# Side-chain replacements in a minibinder against a Chloroflexota thioesterase family protein

Target, a thioesterase family protein from Chloroflexota: MIIPLSQIPAPFTSSPVAIDRSWLDPNGHVNMAYFMVISERGLDQAWTAMGIGWEYARETGLSTFAAEVHTRYLRELMGNDTPTVTFHALEVDDKRLHGVSEIRNPAEGTVAATTEQLWLHVDLSTRRVTPWPGDVRERLEAWVAAHRVLGPVDWAGRGVKMPRR

Starting minibinder, 68 residues: DDDDDDDVYSYIYEEEELDDGMGLYVNYLPDSGKYYVLLVRFDPDKNFYFIQILKIVKTEEEARKFLS

Predicted structure:
């Protein structure tokens, strides 16, 4: 269900994501590749809430593709953990959405990973980047405006490089 | 950038000790050219906000009138 503009959560937080046993390495830790699966499971809920998810794509033929994702791995997840995924909308323009997410471990009160993402709005029939419809853009702008209460994200916009001394 | 401080937001008034941390905010988004008047409620148990968009206006003057 699309969340009404009178009740925007900041940040959006997914329901717990069940960890599949096949995602574990021999040490019982979630393999780093499957952190992206966890993220996508939670982001699917955020996309539904913002009205740009699967139903939107089915009804309009328009969807979003990830152009870039930068992931930071901070703590291990174990098979019995039930992480949640947040979404914090940072910026939207005529055809792009910039956001950040945390994969949180609520039982420990910790953040296991972060992602920073750039999303492109795409016409599925032409496979080309296309502007958001006006009503969709207005909704996304409202989400961005609401999420400004969360303040700046000091780790966003960083490249992967050796730390300086 | 040039307007980062102006783009964060302004607080007109906040009544945290009255309720569960409710307050009024005005956020300006340069890309939209609009001012967003927000009712913000903070949930301290979950460390997150519920946000209600009360009004969207195109000028600071209009936003300030809503808060008076």
């Amino acid at each position: 269900m699309i969340i009404p503009l009178s009740q925007i959560p900041a940040p959006f937080t997914s329901s717990p994501v069940a960890i599949d046993r096949s995602w574990l390495d021999p040490n019982g830790h979630v393999n780093m590749a499957y952190f992206m699966v966890i993220s996508e499971r939670g982001l699917d809920q955020a996309w539904t809430a913002m009205g740009i998810g699967w139903e939107y794509a089915r009804e309009t033929g328009l969807s979003t593709f990830a152009a870039e994702v930068h992931t930071r791995y901070l703590r291990e997840l174990m098979g019995n953990d039930t992480p949640t995924v947040t979404f914090h909308a940072l910026e939207v323009d005529d055809k792009r959405l910039h956001g950040v997410s945390e994969i949180r471990n609520p039982a420990e009160g910790t953040v296991a990973a972060t992602t920073e993402q750039l999303w492109l709005h795409v016409d599925l029939s032409t496979r080309r980047v296309t502007p958001w419809p006006g009503d969709v853009r207005e909704r996304l702008e409202a989400w961005v405006a609401a999420h400004r209460v969360l303040g700046p994200v000091d780790w966003a916009g960083r490249g992967v490089k050796m730390p300086r001394r | 950038d040039d307007d980062d401080d102006d783009d964060v937001y302004s607080y007109i008034y906040e009544e945290e000790e009255l309720d569960d941390g409710m307050g009024l905010y005005v956020n300006y988004l340069p890309d939209s050219g609009k001012y967003y008047v927000l009712l913000v409620r903070f949930d301290p148990d979950k460390n997150f906000y519920f946000i209600q968009i009360l009004k969207i206006v195109k000028t600071e003057e209009e936003a300030r009138k809503f808060l008076s």

The site combined the target's N-terminal stretch, L5 to A10, with a helical face running from E141 to L150. In the starting complex, binder strand 4 lay alongside that stretch, with Y49, I51 and I53 forming backbone hydrogen bonds to target A10, I8 and L5, respectively. Binder strands 2 and 3 covered the helix, where the target's small A142, A145 and A146 lay between charged E141 and R148.

All structures and binding outcomes here were computed, not measured. Each mutant was made from, and compared with, the best design up to that point, called the parent sequence.

## V8D+Y36R

V8D+Y36R was predicted to diminish binding and was dropped. Binder V8, in a loop, had only grazed target R148, while Y36 on strand 3 had covered target E141, A142 and A145. The mutant could not be placed reliably on the target. A flexible, charged arginine may have covered the alanines less well than a ring, although the aspartate could also have contributed.

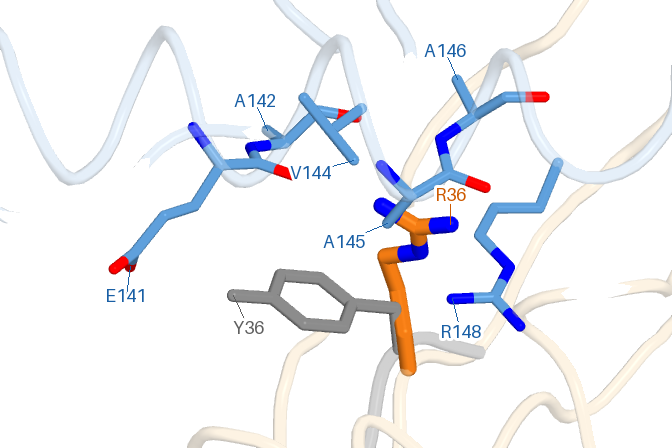
Y36R laid onto the parent's pose near target E141, A142 and A145, with the old side chain gray, the new one orange and target residues blue. Only one of the repeated predictions is pictured each time, with dashes for its possible hydrogen bonds; a bond that most other predictions lack is treated as absent in the text.

## Q52E

Q52E was predicted to boost binding, and this mutant became the parent sequence. On binder strand 4, glutamine and glutamate both rested against target S6. The replacement added a negative charge with little change in shape, but the unchanged contact did not explain the gain.

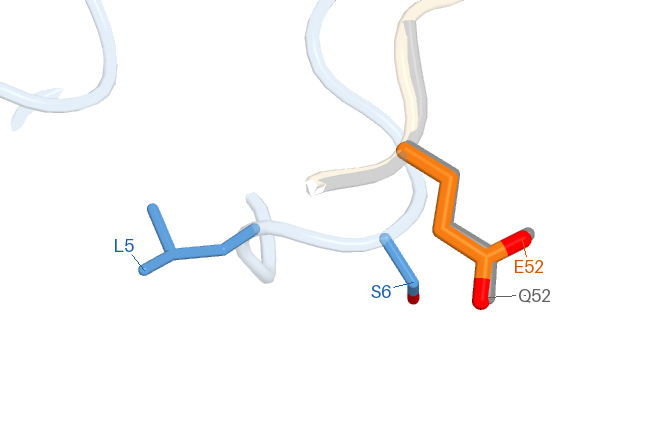
Q52E beside target L5 and S6.

## L38M+I51Q

With L38M+I51Q, predicted binding was greatly reduced, so the parent sequence stayed. Binder L38 on strand 3 had touched target A146, and I51 on strand 4 had nestled among target I8, A10, A146 and V149. No dependable complex emerged. Putting a polar amide into these nonpolar surroundings was a plausible cause, though the methionine's effect could not be separated.

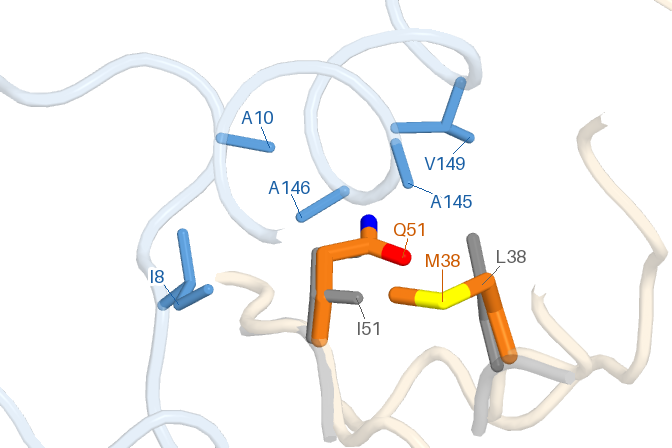
L38M+I51Q among target I8, A10, A146 and V149.

## Y25R+Y36F

The Y25R+Y36F mutant was superior by the score, and both replacements were carried forward. On binder strand 2, R25 kept the tyrosine's contact with target V149. F36 covered target E141, A142 and A145, whereas the parent's Y36 had reached E141 and A145.

Elsewhere, binder K34 gained salt bridges to target E138 and E141, and binder V8 met target E91. Binder S32 lost its packing against target E141, as did binder I51 against target A10. Removing the hydroxyl may have let the ring settle better over the alanines, but neither replacement was tested alone.

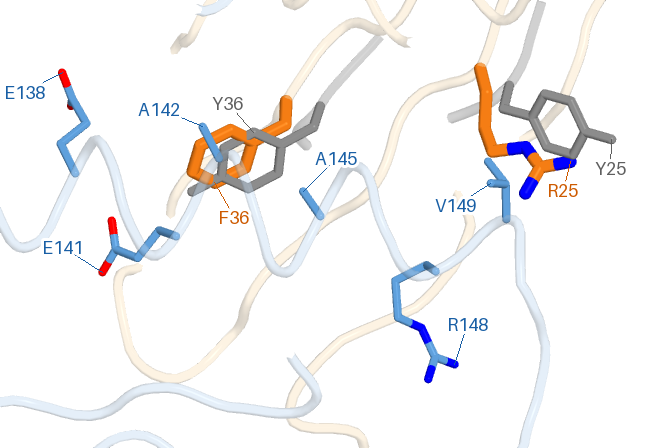
Y25R+Y36F along target E138, E141, A142, A145 and V149.

## I51L

I51L was predicted to be very harmful and was not kept. Binder I51 had hydrogen-bonded through its backbone to target I8 while its side chain met target A146 and V149. With leucine, the binder's placement became uncertain. Since both side chains are nonpolar and equal in size, shape was the likely cause: isoleucine branches at the beta carbon, which favors strands, whereas leucine carries its bulk farther out.

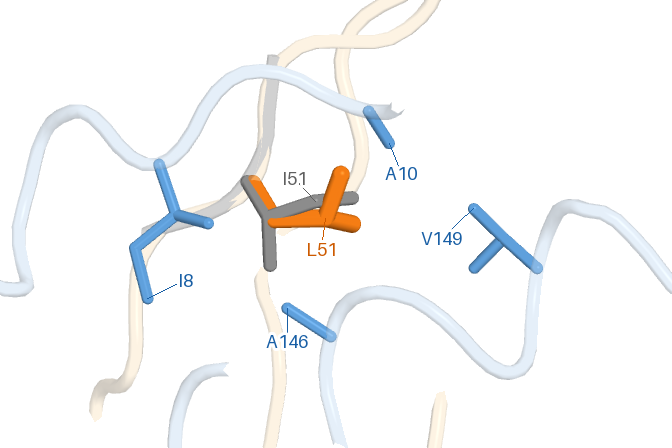
I51L with target I8, A10, A146 and V149.

## S32Y+F36I

Predicted binding fell sharply with S32Y+F36I, leaving the parent sequence in place. Binder loop residue S32 had lightly brushed target R137 and E141, and F36 had spanned target E141, A142 and A145. The mutant had no well-defined bound position. Isoleucine may have lacked the flat face needed over the helix, or tyrosine may have crowded the loop.

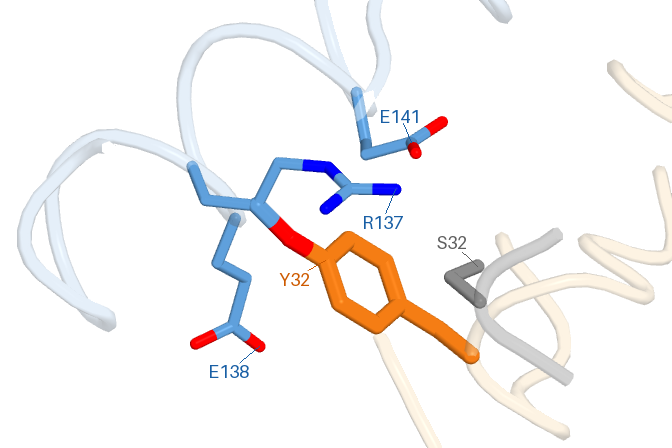
S32Y near target R137, E138 and E141.

## Y9D+L29F+S32A+E52S

Y9D+L29F+S32A+E52S was far inferior by the score and was discarded. Binder loop residue Y9 had leaned on target R148, strand 2 residue L29 on target E141, and binder E52 on target S6, while binder S32 made only marginal contact. Although aspartate could in principle pair with arginine, no reliable complex supported that idea, and the loss could not be traced to one replacement.

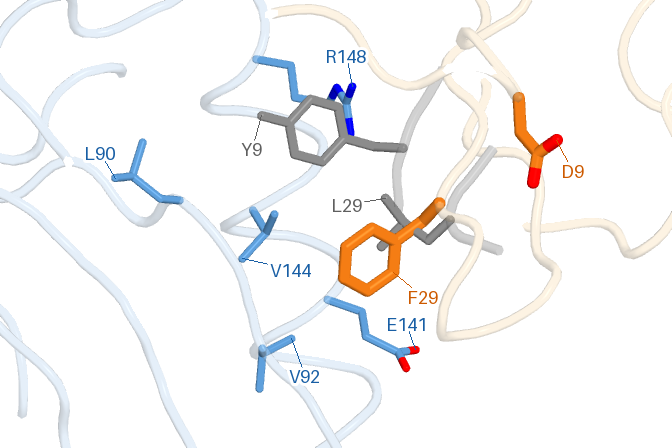
Y9D+L29F with target L90, V92, E141, V144 and R148.

## F36W+Y49F

F36W+Y49F was predicted to diminish binding severely, and the parent sequence was retained. Binder F36 had lain over the target's helical alanines, while Y49 had paired with the backbone of target A10 and touched target V149. The new contacts could not be established. Both positions remained aromatic, suggesting that tryptophan was too bulky or that the tyrosine hydroxyl mattered in a way the contacts did not reveal.

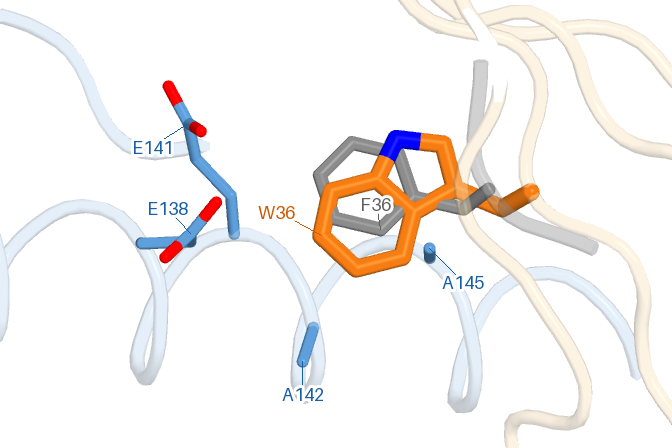
F36W beside target E138, E141, A142 and A145.

## F36G+E52M

For F36G+E52M, predicted binding was much reduced, and neither replacement was kept. Binder F36 had covered target E141, A142 and A145, and binder E52 had met target S6, but the mutant gave no trustworthy arrangement. Glycine removed the ring and probably destabilized strand 3. Methionine also displaced a previously favorable glutamate, so either could have been responsible.

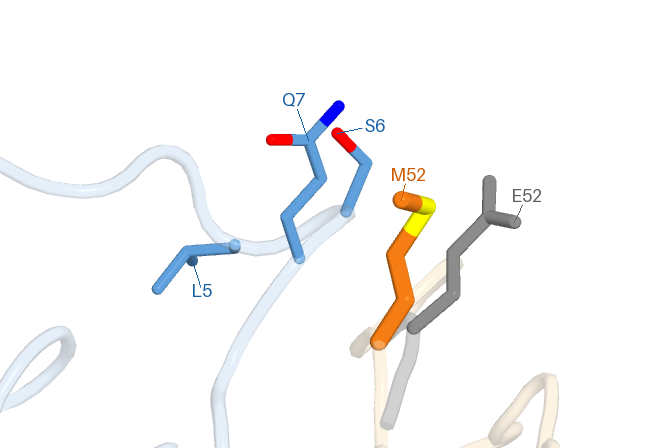
E52M laid onto the parent's pose beside target L5, S6 and Q7.

## F36N+L38R

The pair F36N+L38R was predicted to be strongly harmful and was set aside. Both positions lay on binder strand 3, with F36 against the target helix and L38 just reaching target A145 and A146. The binder no longer docked convincingly. Alanine side chains offer no hydrogen-bond partners, so burying an amide or a charge against them was probably costly.

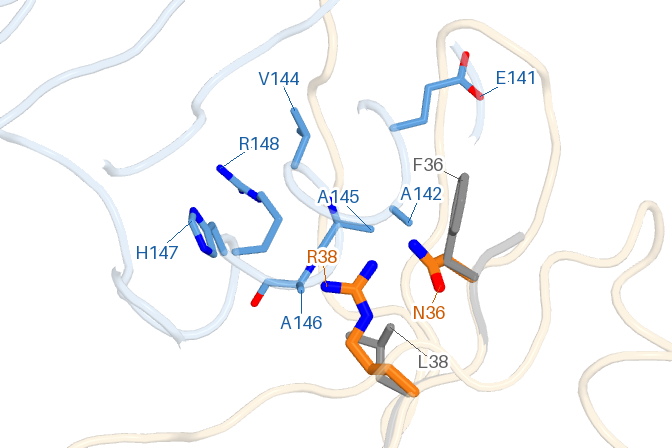
F36N+L38R superimposed on the parent's pose near target E141, A142, A145 and A146.

## S10A+F50L

Predicted binding was improved by S10A+F50L, which became the parent sequence. Binder loop position 10 had no lasting target contact as either serine or alanine. On strand 4, F50 had rested against target P9, whereas L50 met target Q7. Leucine may have fitted better beside the target's N-terminal stretch, though an indirect effect of the alanine remained possible.

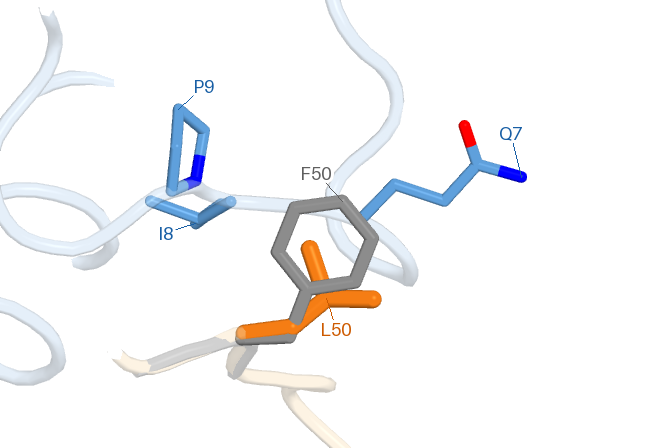
F50L alongside target Q7, I8 and P9.

## Y11I+L29F+K34N+E52M

Y11I+L29F+K34N+E52M was markedly inferior by the score and went no further. Binder Y11 on strand 1 had contacted target R148, binder L29 target E141, V144 and A145, and binder E52 target S6. K34 on binder strand 3 had formed salt bridges with target E138 and E141. The mutant's interface was unresolved. Losing the lysine's charge was one plausible cause, but L29F and E52M had each appeared in another unfavorable combination.

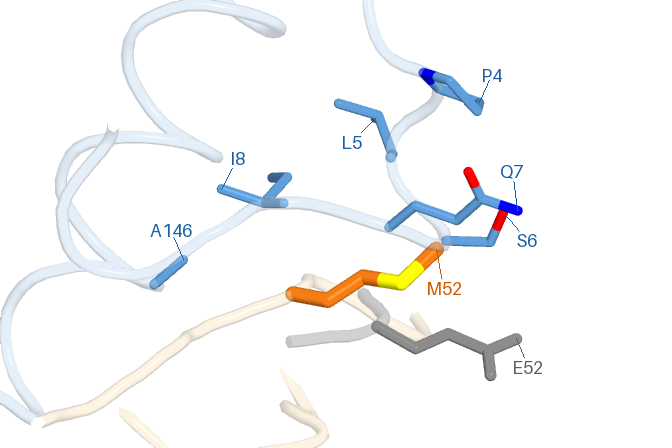
E52M overlaid on the parent's pose near target L5, S6, Q7 and I8.

## D3N+Y9P+N27V+I53V

D3N+Y9P+N27V+I53V was predicted to be helpful, and all four replacements entered the parent sequence. Binder loop position 3 made no persistent contact before or after, and P9 gave up the backbone hydrogen bond that Y9 had made to target R148. On binder strand 2, V27 traded asparagine's hydrogen bond to the backbone of target A145 for packing against target A145 and R148. Binder V53 kept its backbone bond and side-chain contact with target L5 but no longer reached target I8 or A142.

Valine's preference for strands and its nonpolar fit at position 27 may have outweighed the lost contacts, although no single replacement could be credited.

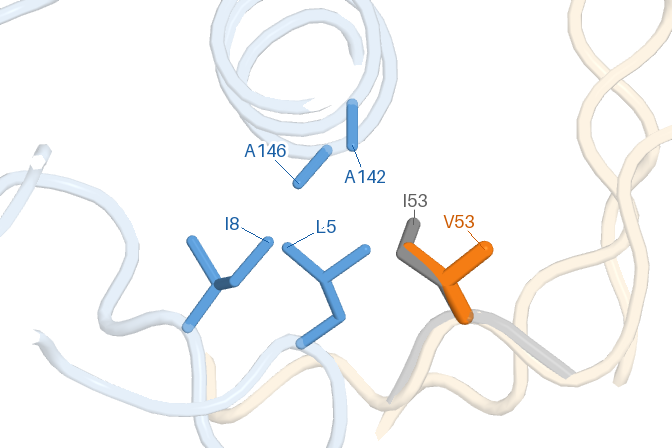
I53V with target L5, I8, A142 and A146.

## F36H+L38E

F36H+L38E was predicted to diminish binding greatly, so the parent sequence stood. Binder F36 had again covered target E141, A142 and A145, with binder L38 at the fringe of target A145 and A146. No credible bound arrangement was found. Histidine preserved a ring, but both replacements added polarity opposite the alanines, which probably suited them poorly.

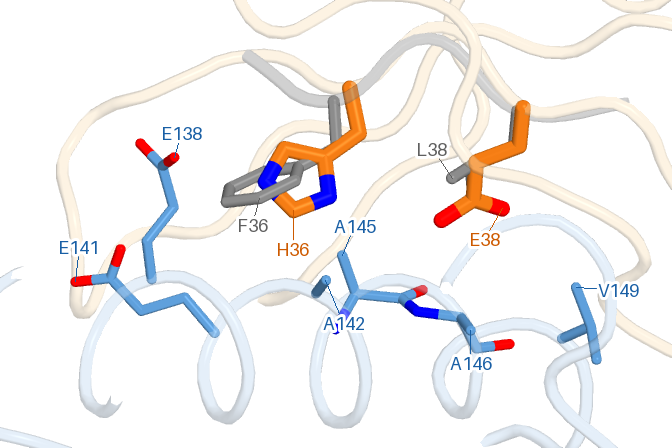
F36H+L38E laid onto the parent's pose near target E141, A142, A145 and A146.

## Y13V+I51V

With Y13V+I51V, predicted binding was improved, and the pair was kept. Position 13 on binder strand 1 had no stable target contact in either form. Binder V51 retained the backbone bond to target I8 and the contact with target A146, but lost target V149.

Elsewhere, binder P9 met target E91, binder A10 gained a backbone hydrogen bond to target R148, and binder I12 settled against that arginine. Binder S32 lost its packing against target E141. Valine shares isoleucine's beta branching, which may explain why it was tolerated where leucine was not, though the gain itself could have come from Y13V.

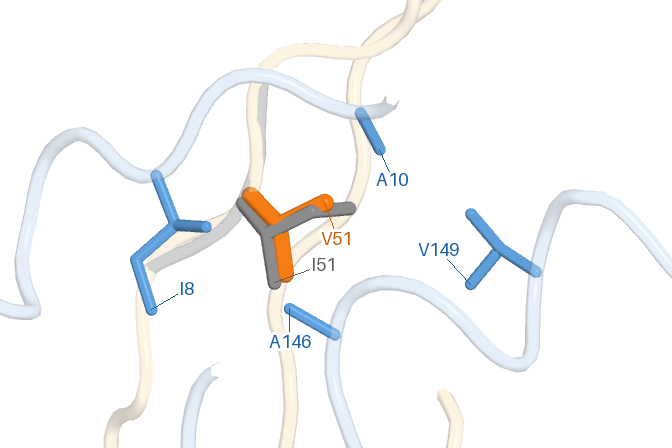
I51V among target I8, A10, A146 and V149.

## F36Q+L50K+V51Y+E52R

F36Q+L50K+V51Y+E52R was predicted to be highly harmful and was not adopted. Binder F36 had covered the helix, while L50, V51 and E52 had met target Q7, A146 and S6, respectively. The mutant could not be positioned with confidence. A polar group at 36, a bulky ring at 51 and positive charges at 50 and 52 were all possible causes.

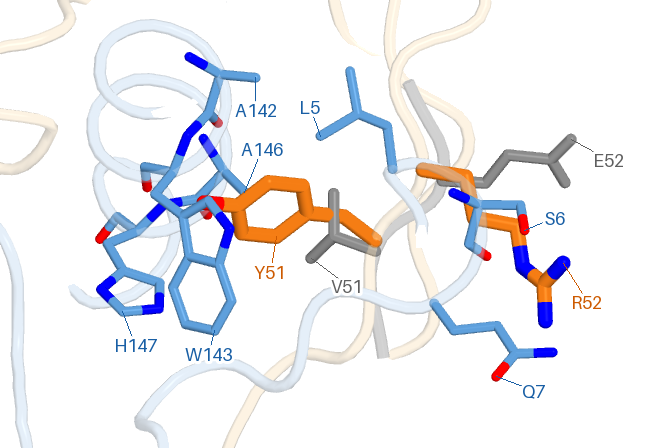
V51Y+E52R placed on the parent's pose near target L5, S6, Q7, A142 and A146.

## The final design

The best design was the Y13V+I51V mutant: DDNDDDDVPAYIVEEEELDDGMGLRVVYLPDSGKYFVLLVRFDPDKNFYLVEVLKIVKTEEEARKFLS

It carried D3N+Y9P+S10A+Y13V+Y25R+N27V+Y36F+F50L+I51V+Q52E+I53V relative to the start. It was far superior by the score, and its interface was predicted with confidence.

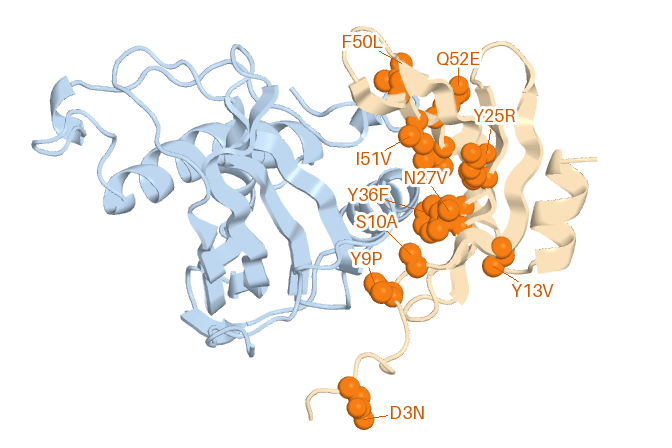
The whole final complex, with the target pale blue, the binder pale orange and side chains that differ from the start as orange spheres.

## What this target wants from a binder

The predictions favored a binder strand paired through positions 49, 51 and 53 with the backbone of target A10, I8 and L5. Binder position 51 did best with beta-branched isoleucine or valine, and position 52 with glutamate. Y49, L50 and V53 completed this stretch of the binder.

Against the target helix, they favored phenylalanine at binder position 36 over target A142 and A145, with nonpolar binder V27 and L29 alongside. Complementary charges sat at the rim, pairing binder K34 with target E138 and E141, and binder D31 with target R137.

The clearest thing to avoid was leucine at binder position 51. On evidence from combined replacements only, the predictions also disfavored polar or bulky residues at 51, charges at 38, phenylalanine at 29, and anything tried at 36 other than phenylalanine or tyrosine.